The starting design is a nanobody set against a MerR-family transcriptional regulator from Listeria grayi, or possibly one domain of it. The structures are predictions and every statement about binding is inferred from them, with nothing measured.

Target sequence: MKEVVTKTGINAYTIRYYEKAGLLRISREENGIRNFSDEEVWQLQQLSYFRQAGVPIKDLKTMFNGEMAEADIIDILYNAKKKITAELEEIQATQKYLDHKIAWHVNKGPEVTAELCGRG

Starting nanobody: EVQLVESGGGLVQPGGSLRLSCAASGFTVSRYYMSWVRQAPGKGLEWVSYISAIRGNTNYADSVKGRFTISRDNSKNTLYLQMNSLRAEDTASYYCARYYPLLGRYNVWGQGTLVTVSS

Predicted complex (target, then binder):
């Protein structure tokens, strides 16, 4: 478990949640200890990216159960990309706003009046 | 019921041609990643070719590139493998199979059709 968390950056609670939800099946040794194969690590990383992209758990269950047409998976991926692209644009706009705020506060001095630039 | 049924196999001389067919039922072939996979007598499975969902992008194993052509007829819900310039080493049972890329495995198999290339 700890090695997989370190390698992937995916915390143990999230991994256990995916397993409990039926999204991931982890191989066990005879003693019951989890033994992550390379295939299972790859699948875990895949799940994590889909969750970050906002794919609902319900869709992931069907996708990872082998019950979804490839065409429908492709549609989900396009829609997720469109959504994350829009979010990236919003994040970039926020970053530009912060550049403005930093510049205003860093350069604020006796010569700059609140009435002209003063909304902070 | 989801099913794949291959046909068109048989005995052919070296340099000859065959066209294999794979009739699908219970699902639409054009919405899935489809492959041809072969198994020579006493050997493991060897991937031959695929055709992608929707756009129909194709690829081939180096051993068959330029000689084999995968195609589909969406009106008949059927996958084809045109095999030209056949060689003795092409002797195998040929399977069509539905690939599930997200899980990295085939989840539907046909029963296969035997191709024998012999003088």
């Amino acid at each position: 478990m700890k090695e997989v968390v370190t390698k992937t950056g995916i915390n143990a609670y999230t991994i256990r949640y995916y397993e409990k939800a039926g999204l991931l099946r982890i191989s066990r040794e005879e003693n019951g200890i989890r033994n992550f194969s390379d295939e299972e690590v790859w699948q875990l990383q895949q799940l994590s990216y889909f969750r970050q992209a906002g794919v609902p758990i319900k869709d992931l269950k069907t996708m990872f159960n082998g019950e979804m047409a490839e065409a429908d998976i492709i549609d989900i991926l396009y829609n997720a990309k469109k959504k994350i692209t829009a979010e990236l644009e919003e994040i970039q706009a926020t970053q530009k706003y912060l550049d403005h705020k930093i510049a205003w506060h860093v350069n604020k001095g006796p010569e700059v009046t609140a009435e002209l630039c003063g909304r902070g | 019921e989801v099913q794949l049924v291959e046909s068109g196999g048989g005995l052919v001389q070296p340099g000859g041609s065959l066209r294999l067919s794979c009739a699908a039922s219970g699902f639409t072939v054009s919405r899935y990643y489809m492959s041809w996979v072969r198994q020579a007598p006493g050997k493991g499975l060897e991937w031959v070719s695929y055709i992608s969902a929707i756009r129909g992008n194709t690829n081939y194993a180096d051993s068959v590139k330029g000689r084999f052509t995968i195609s589909r007829d969406n009106s008949k819900n059927t996958l084809y493998l045109q095999m030209n310039s056949l060689r003795a080493e092409d002797t195998a049972s040929y399977y069509c199979a539905r690939y599930y890329p997200l899980l990295g495995r085939y989840n539907v198999w046909g029963q296969g059709t035997l191709v024998t290339v012999s003088s």

Numbering runs sequentially along each chain and follows no antibody scheme. The nanobody sits over the target's G66 to A69 loop and nearby helices. In CDR1, R31 hydrogen-bonds backbone to backbone with target E70 and A71 and forms a salt bridge with D72, while Y32 rests on target A69. In CDR2, A53 and I54 lie against target E70 and A71. In CDR3, Y100 hydrogen-bonds to the backbone of target M63 and touches M63, G66 and I73. P101 meets target E70, and L102 lies on target F50, M63 and F64, its backbone bonded to Q46.

Each step mutates the reference, the best design so far, and is compared with it.

Step 1 is R31->F in CDR1, and the ranking is about unchanged. Phenylalanine gives up the salt bridge to target D72 and the contacts with A71, but keeps the backbone bond to E70 and leans on A69. Elsewhere, binder Y32 bonds to the backbone of target E67, and binder R98 engages target G66 and E67. Gains and losses may cancel. The reference keeps R31.

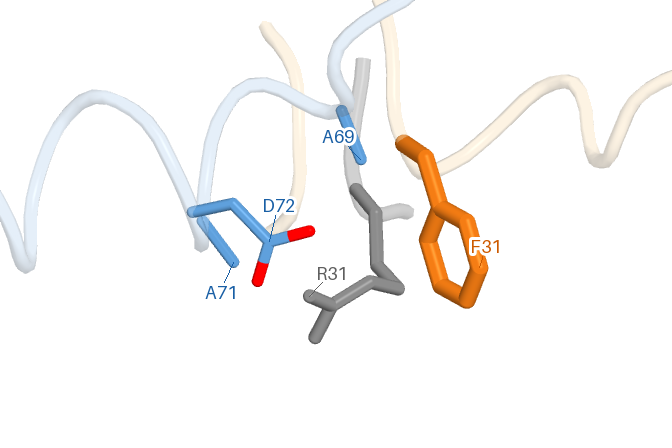
R31->F near target A69, A71 and D72, with the old side chain gray, the new one orange and target residues blue. Throughout, dashed lines are the polar contacts of just the one model drawn; a bond that most other predictions lack is treated as absent in the text.

Step 2 combines Y32->F in CDR1 with G104->R in CDR3, and the design ranks higher. Without the hydroxyl, the ring at 32 extends its contact from target A69 to E67 and M68. Where glycine had no steady partner, R104 pairs its positive charge with target E39 and lies against W42. Binder R98 bonds to the backbone of target G66 and forms a salt bridge with E67, while binder R31 lets go of A71. Either mutation could be responsible, and both enter the reference.

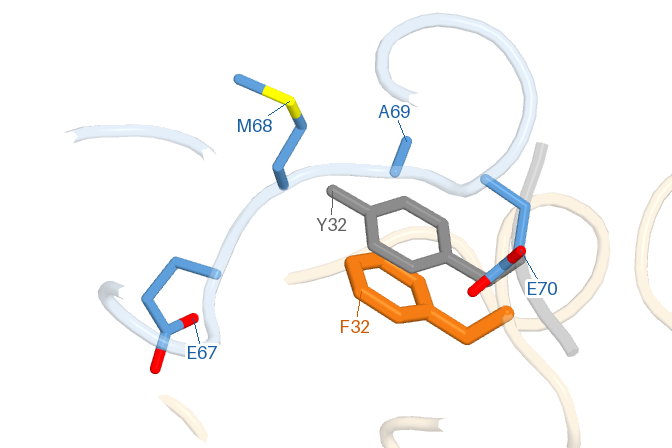
Y32->F beside target E67, M68, A69 and E70.

Step 3 makes R98->H and R104->Y in CDR3, and the design is far less likely to bind, by the model. The arginines formed salt bridges with target E67 and E39, and neither a mostly neutral histidine nor a tyrosine is a good substitute for that charge. No reliable pose emerges, so there are no new contacts to read and the loss cannot be divided between the mutations. Both arginines stay.

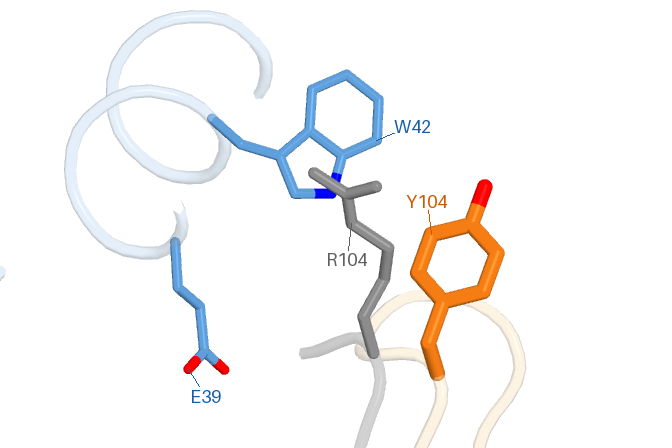
R104->Y with target E39 and W42.

In step 4, Y33->R in CDR1 ranks lower. The tyrosine rested against target E70, whereas arginine finds no lasting partner, and binder P101 loses E70 as well. An opposite charge nearby does not guarantee a salt bridge, perhaps because this long side chain fits the space poorly. The mutation is dropped.

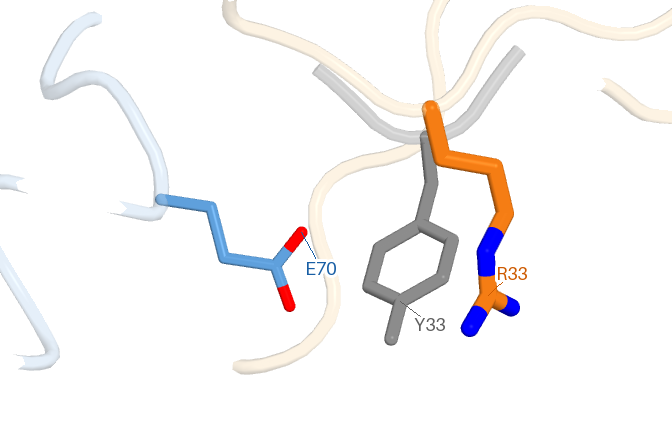
Y33->R beside target E70.

With step 5, L103->T and R104->S in CDR3, the modelled interface deteriorates. Threonine preserves the backbone bond to target Q43 but loses leucine's contact with F64. Serine only grazes target E39 and W42, and the salt bridge is gone. Shorter, polar side chains appear to cover these helices less well, though their separate effects are unknown. Neither is kept.

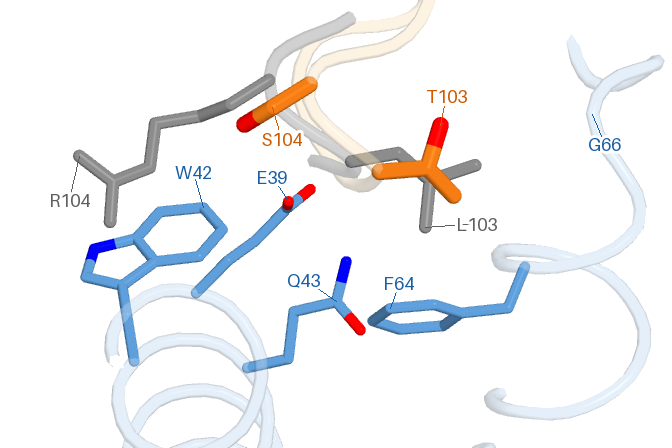
L103->T and R104->S among target E39, W42, Q43, F64 and G66.

Step 6 tries Y100->Q in CDR3, giving what is expected to be a much weaker binder. In the reference, the tyrosine hydrogen-bonds to the backbone of target M63 and M68 and nestles among M63, G66, E67, M68 and I73. Glutamine can form hydrogen bonds but has no broad, rigid ring, which may be why the nanobody can no longer be placed with confidence. Y100 remains.

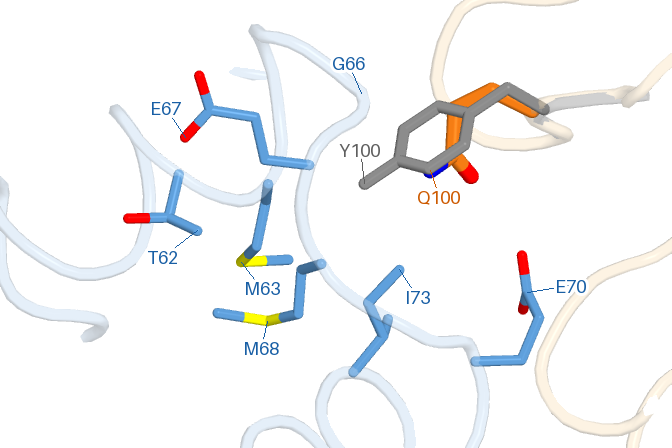
Y100->Q with target T62, M63, G66, E67, M68, E70 and I73.

Step 7 pairs the CDR1 reversion F32->Y with L102->I in CDR3, and the design ranks about level. Tyrosine retreats to target A69 alone. Isoleucine holds on to target F50, M63 and I73, adds packing against Q46 and F64, and keeps the backbone bond to Q46 but not Q43. Binder R98 loses target G66 and E67, while binder R31 regains A71. The hydrophobic patch seems to accept either isomer, although opposing effects could be hidden here. The reference stands.

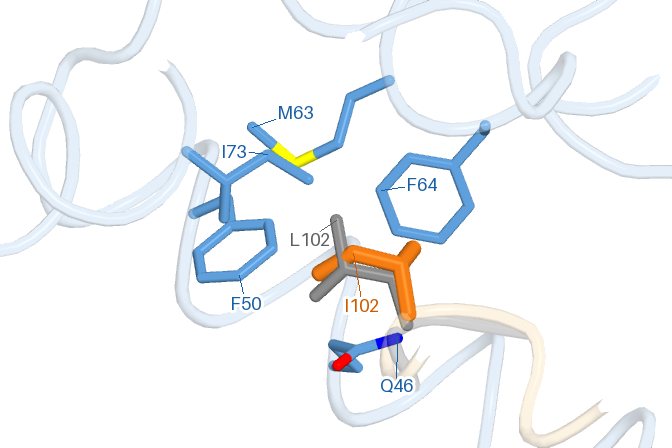
L102->I against target Q46, F50, M63, F64 and I73.

Step 8, L103->I in CDR3, leaves the predicted binding much the same. Leucine had a backbone bond to target Q43 and contact with F64, while isoleucine merely brushes E39, Q43 and F64. Binder Y100 also slips off target E67. These contacts therefore seem to contribute little, which casts suspicion on R104->S in step 5. L103 is retained.

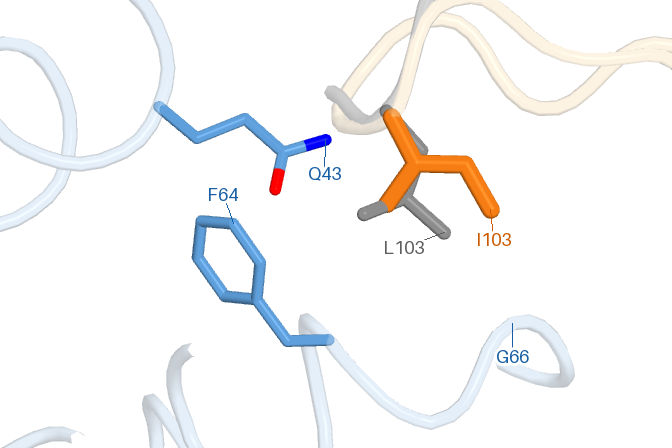
L103->I near target Q43, F64 and G66.

At step 9, Y100->L in CDR3 ranks worse. Leucine reaches only target G66 and has no hydroxyl to offer the backbone of M63 or M68. Binder F32 loses target E67, R98 loses its bond to G66, and R31 shifts from A69 to A71. Hydrophobic character alone is apparently not enough at 100, and the tyrosine stays.

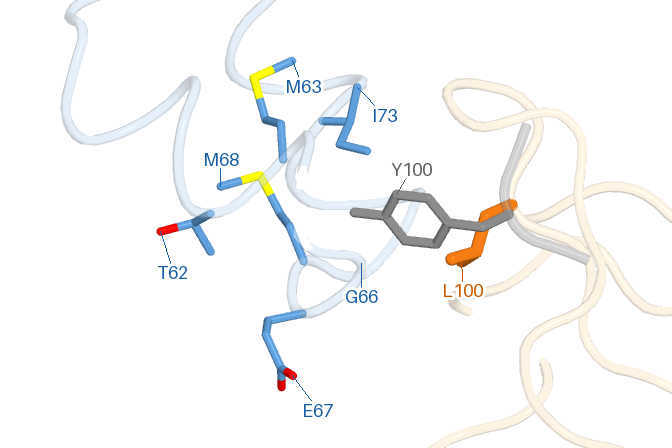
Y100->L with target T62, M63, G66, E67, M68 and I73.

Step 10 introduces R104->P in CDR3, and the design is less likely to bind, by the model. Proline sits against target E39, W42 and Q43 but cannot form a salt bridge. As with serine, the missing charge is a plausible cause, although proline also constrains the loop. This single mutation supports a contribution from R104, which is kept.

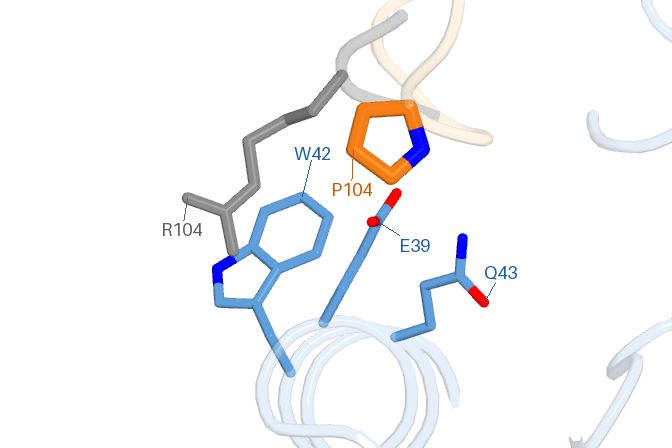
R104->P beside target E39, W42 and Q43.

Step 11 is Y100->G in CDR3, which ranks far lower. Glycine removes both the ring that lay between target M63 and I73 and the hydroxyl available to the target backbone, and it probably loosens CDR3 too. The prediction settles on no trustworthy arrangement, and the mutation is discarded.

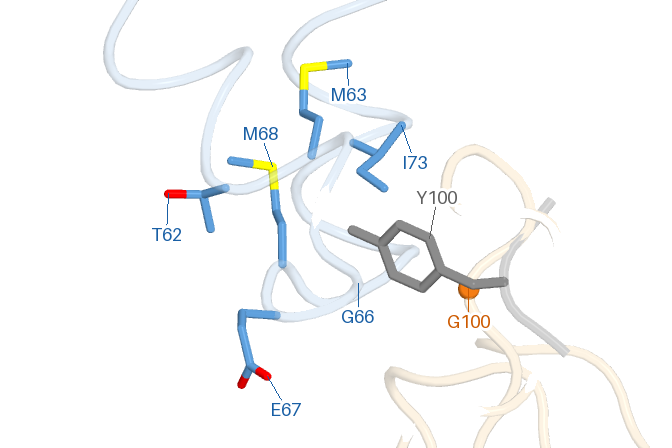
Y100->G with target T62, M63, G66, E67, M68 and I73.

In step 12, P101->K in CDR3, the modelled interface improves. Proline lay against target E70, yet lysine only skims it and makes no salt bridge. Binder L102 gains contact with target Q46 and loses I73. The contacts do not explain the gain, though a freer backbone or a positive charge near this acidic surface might. K101 joins the reference.

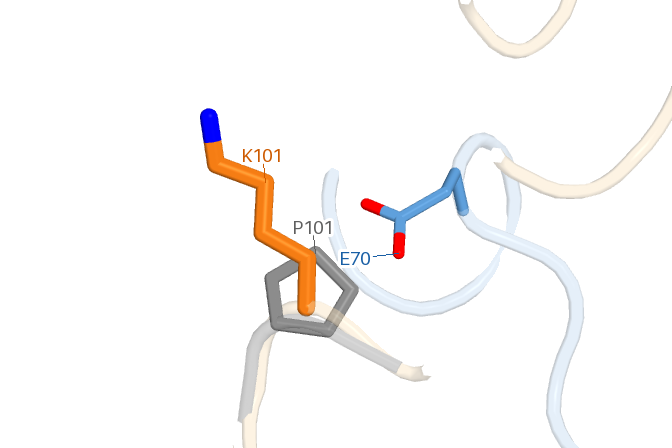
P101->K beside target E70.

Step 13 makes Y100->W and L102->I in CDR3, and the design is expected to be a far weaker binder. The tyrosine was bonded to the backbone of target M63 and M68, and the leucine covered target Q46, F50, M63 and F64. The variant has no dependable pose. Since I102 was tolerated in step 7, the bulkier tryptophan, which lacks the hydroxyl, is the likelier cause, but it is not tested alone. Neither mutation is carried forward.

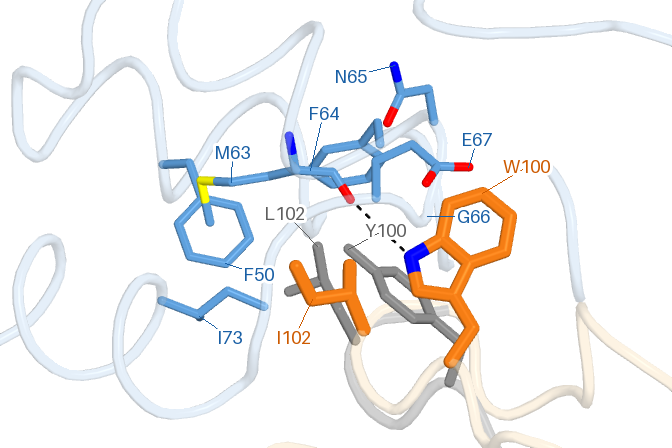
Y100->W and L102->I among target F50, M63, F64, N65, G66, E67 and I73.

With F32->I in CDR1, step 14 ranks worse. Phenylalanine spread across target E67, M68 and A69, whereas isoleucine makes only glancing contact with M68, A69 and E70. A flat ring probably reaches this loop better than a short, branched side chain. The reference keeps F32.

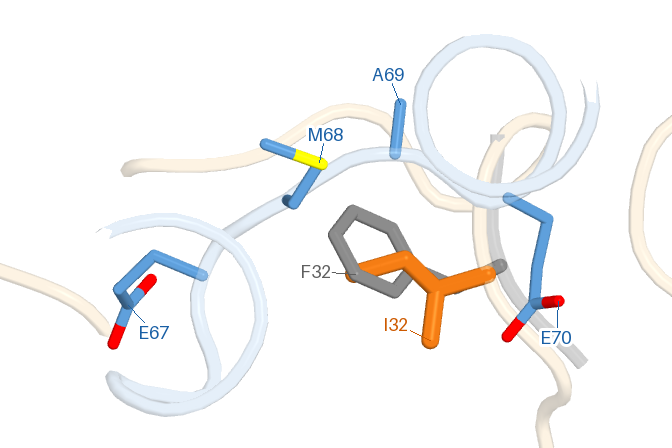
F32->I near target E67, M68, A69 and E70.

In step 15, R98->Y in CDR3, the modelled interface deteriorates sharply. The salt bridge to target E67 and the bond to the G66 backbone disappear, leaving tyrosine scarcely in touch with G66. Binder F32 also loses target E67 and M68, and R31 moves from A69 to A71. Arginine may help seat both CDRs on this loop, but its contacts lapsed without penalty in step 7, so a poor fit of the ring may matter too. R98 stays.

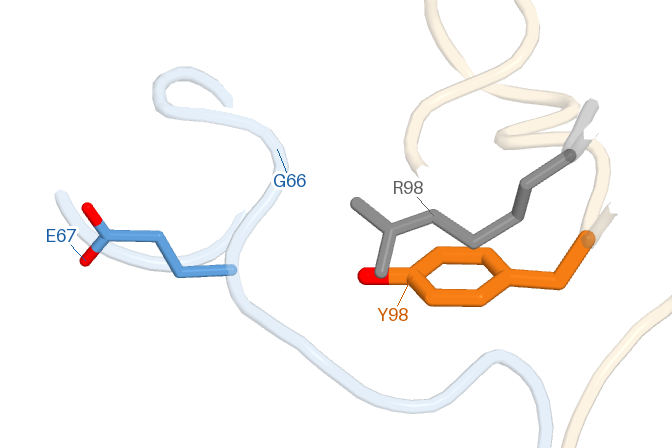
R98->Y beside target G66 and E67.

Step 16, Y33->N in CDR1, is more likely to bind, by the model. Tyrosine simply rested on target E70, while asparagine hydrogen-bonds to it. Binder I54 in CDR2 gains contact with target E70 and I74. A compact amide seems to meet the glutamate where arginine could not, and may leave room for CDR2 to approach. N33 enters the reference.

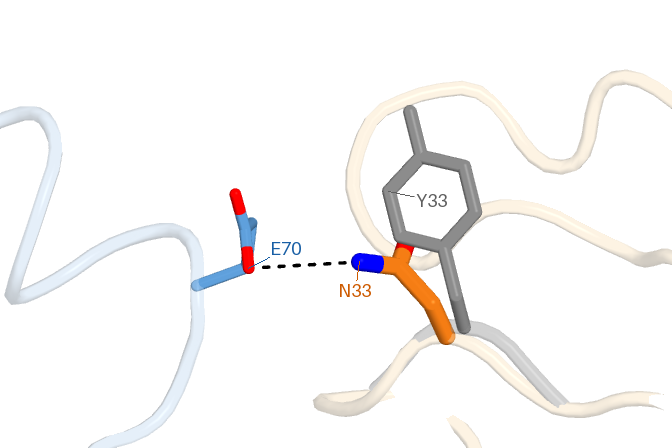
Y33->N beside target E70.

The best design overall carries Y32->F, Y33->N, P101->K and G104->R. It ranks far higher than the start, and its predicted interface is moderately confident.

Final nanobody: EVQLVESGGGLVQPGGSLRLSCAASGFTVSRFNMSWVRQAPGKGLEWVSYISAIRGNTNYADSVKGRFTISRDNSKNTLYLQMNSLRAEDTASYYCARYYKLLRRYNVWGQGTLVTVSS

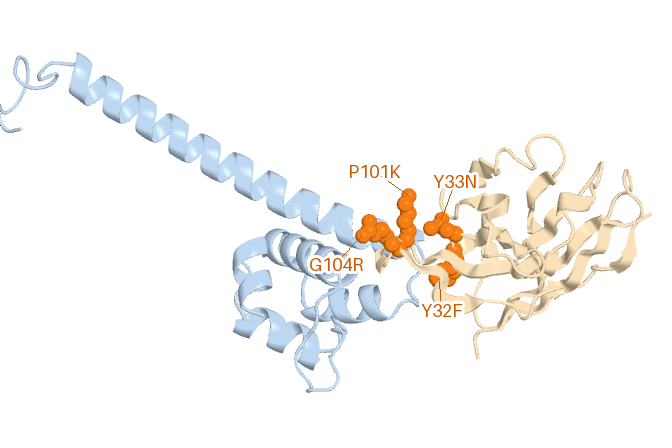
The whole final complex, with the target pale blue, the binder pale orange and side chains that differ from the start as orange spheres.

On this target, the predictions favor a binder that grips the G66 to A69 loop and spreads onto the neighboring helices. Binder position 100 wants tyrosine, combining a ring against target M63 and I73 with hydrogen bonds to the M63 and M68 backbone. Arginines suit 98 and 104, facing target E67 and E39. An aromatic ring at 32 covers the target loop, a short hydrogen-bond donor at 33 meets target E70, and leucine, or probably isoleucine, at 102 fills the patch of target F50, M63 and F64. Lysine is preferred to proline at 101 for reasons that remain unclear, while 31 and 103 tolerate some change. The predictions argue against replacing Y100, trading R98 or R104 for neutral residues, putting isoleucine at 32, or placing arginine at 33 just because a glutamate lies nearby.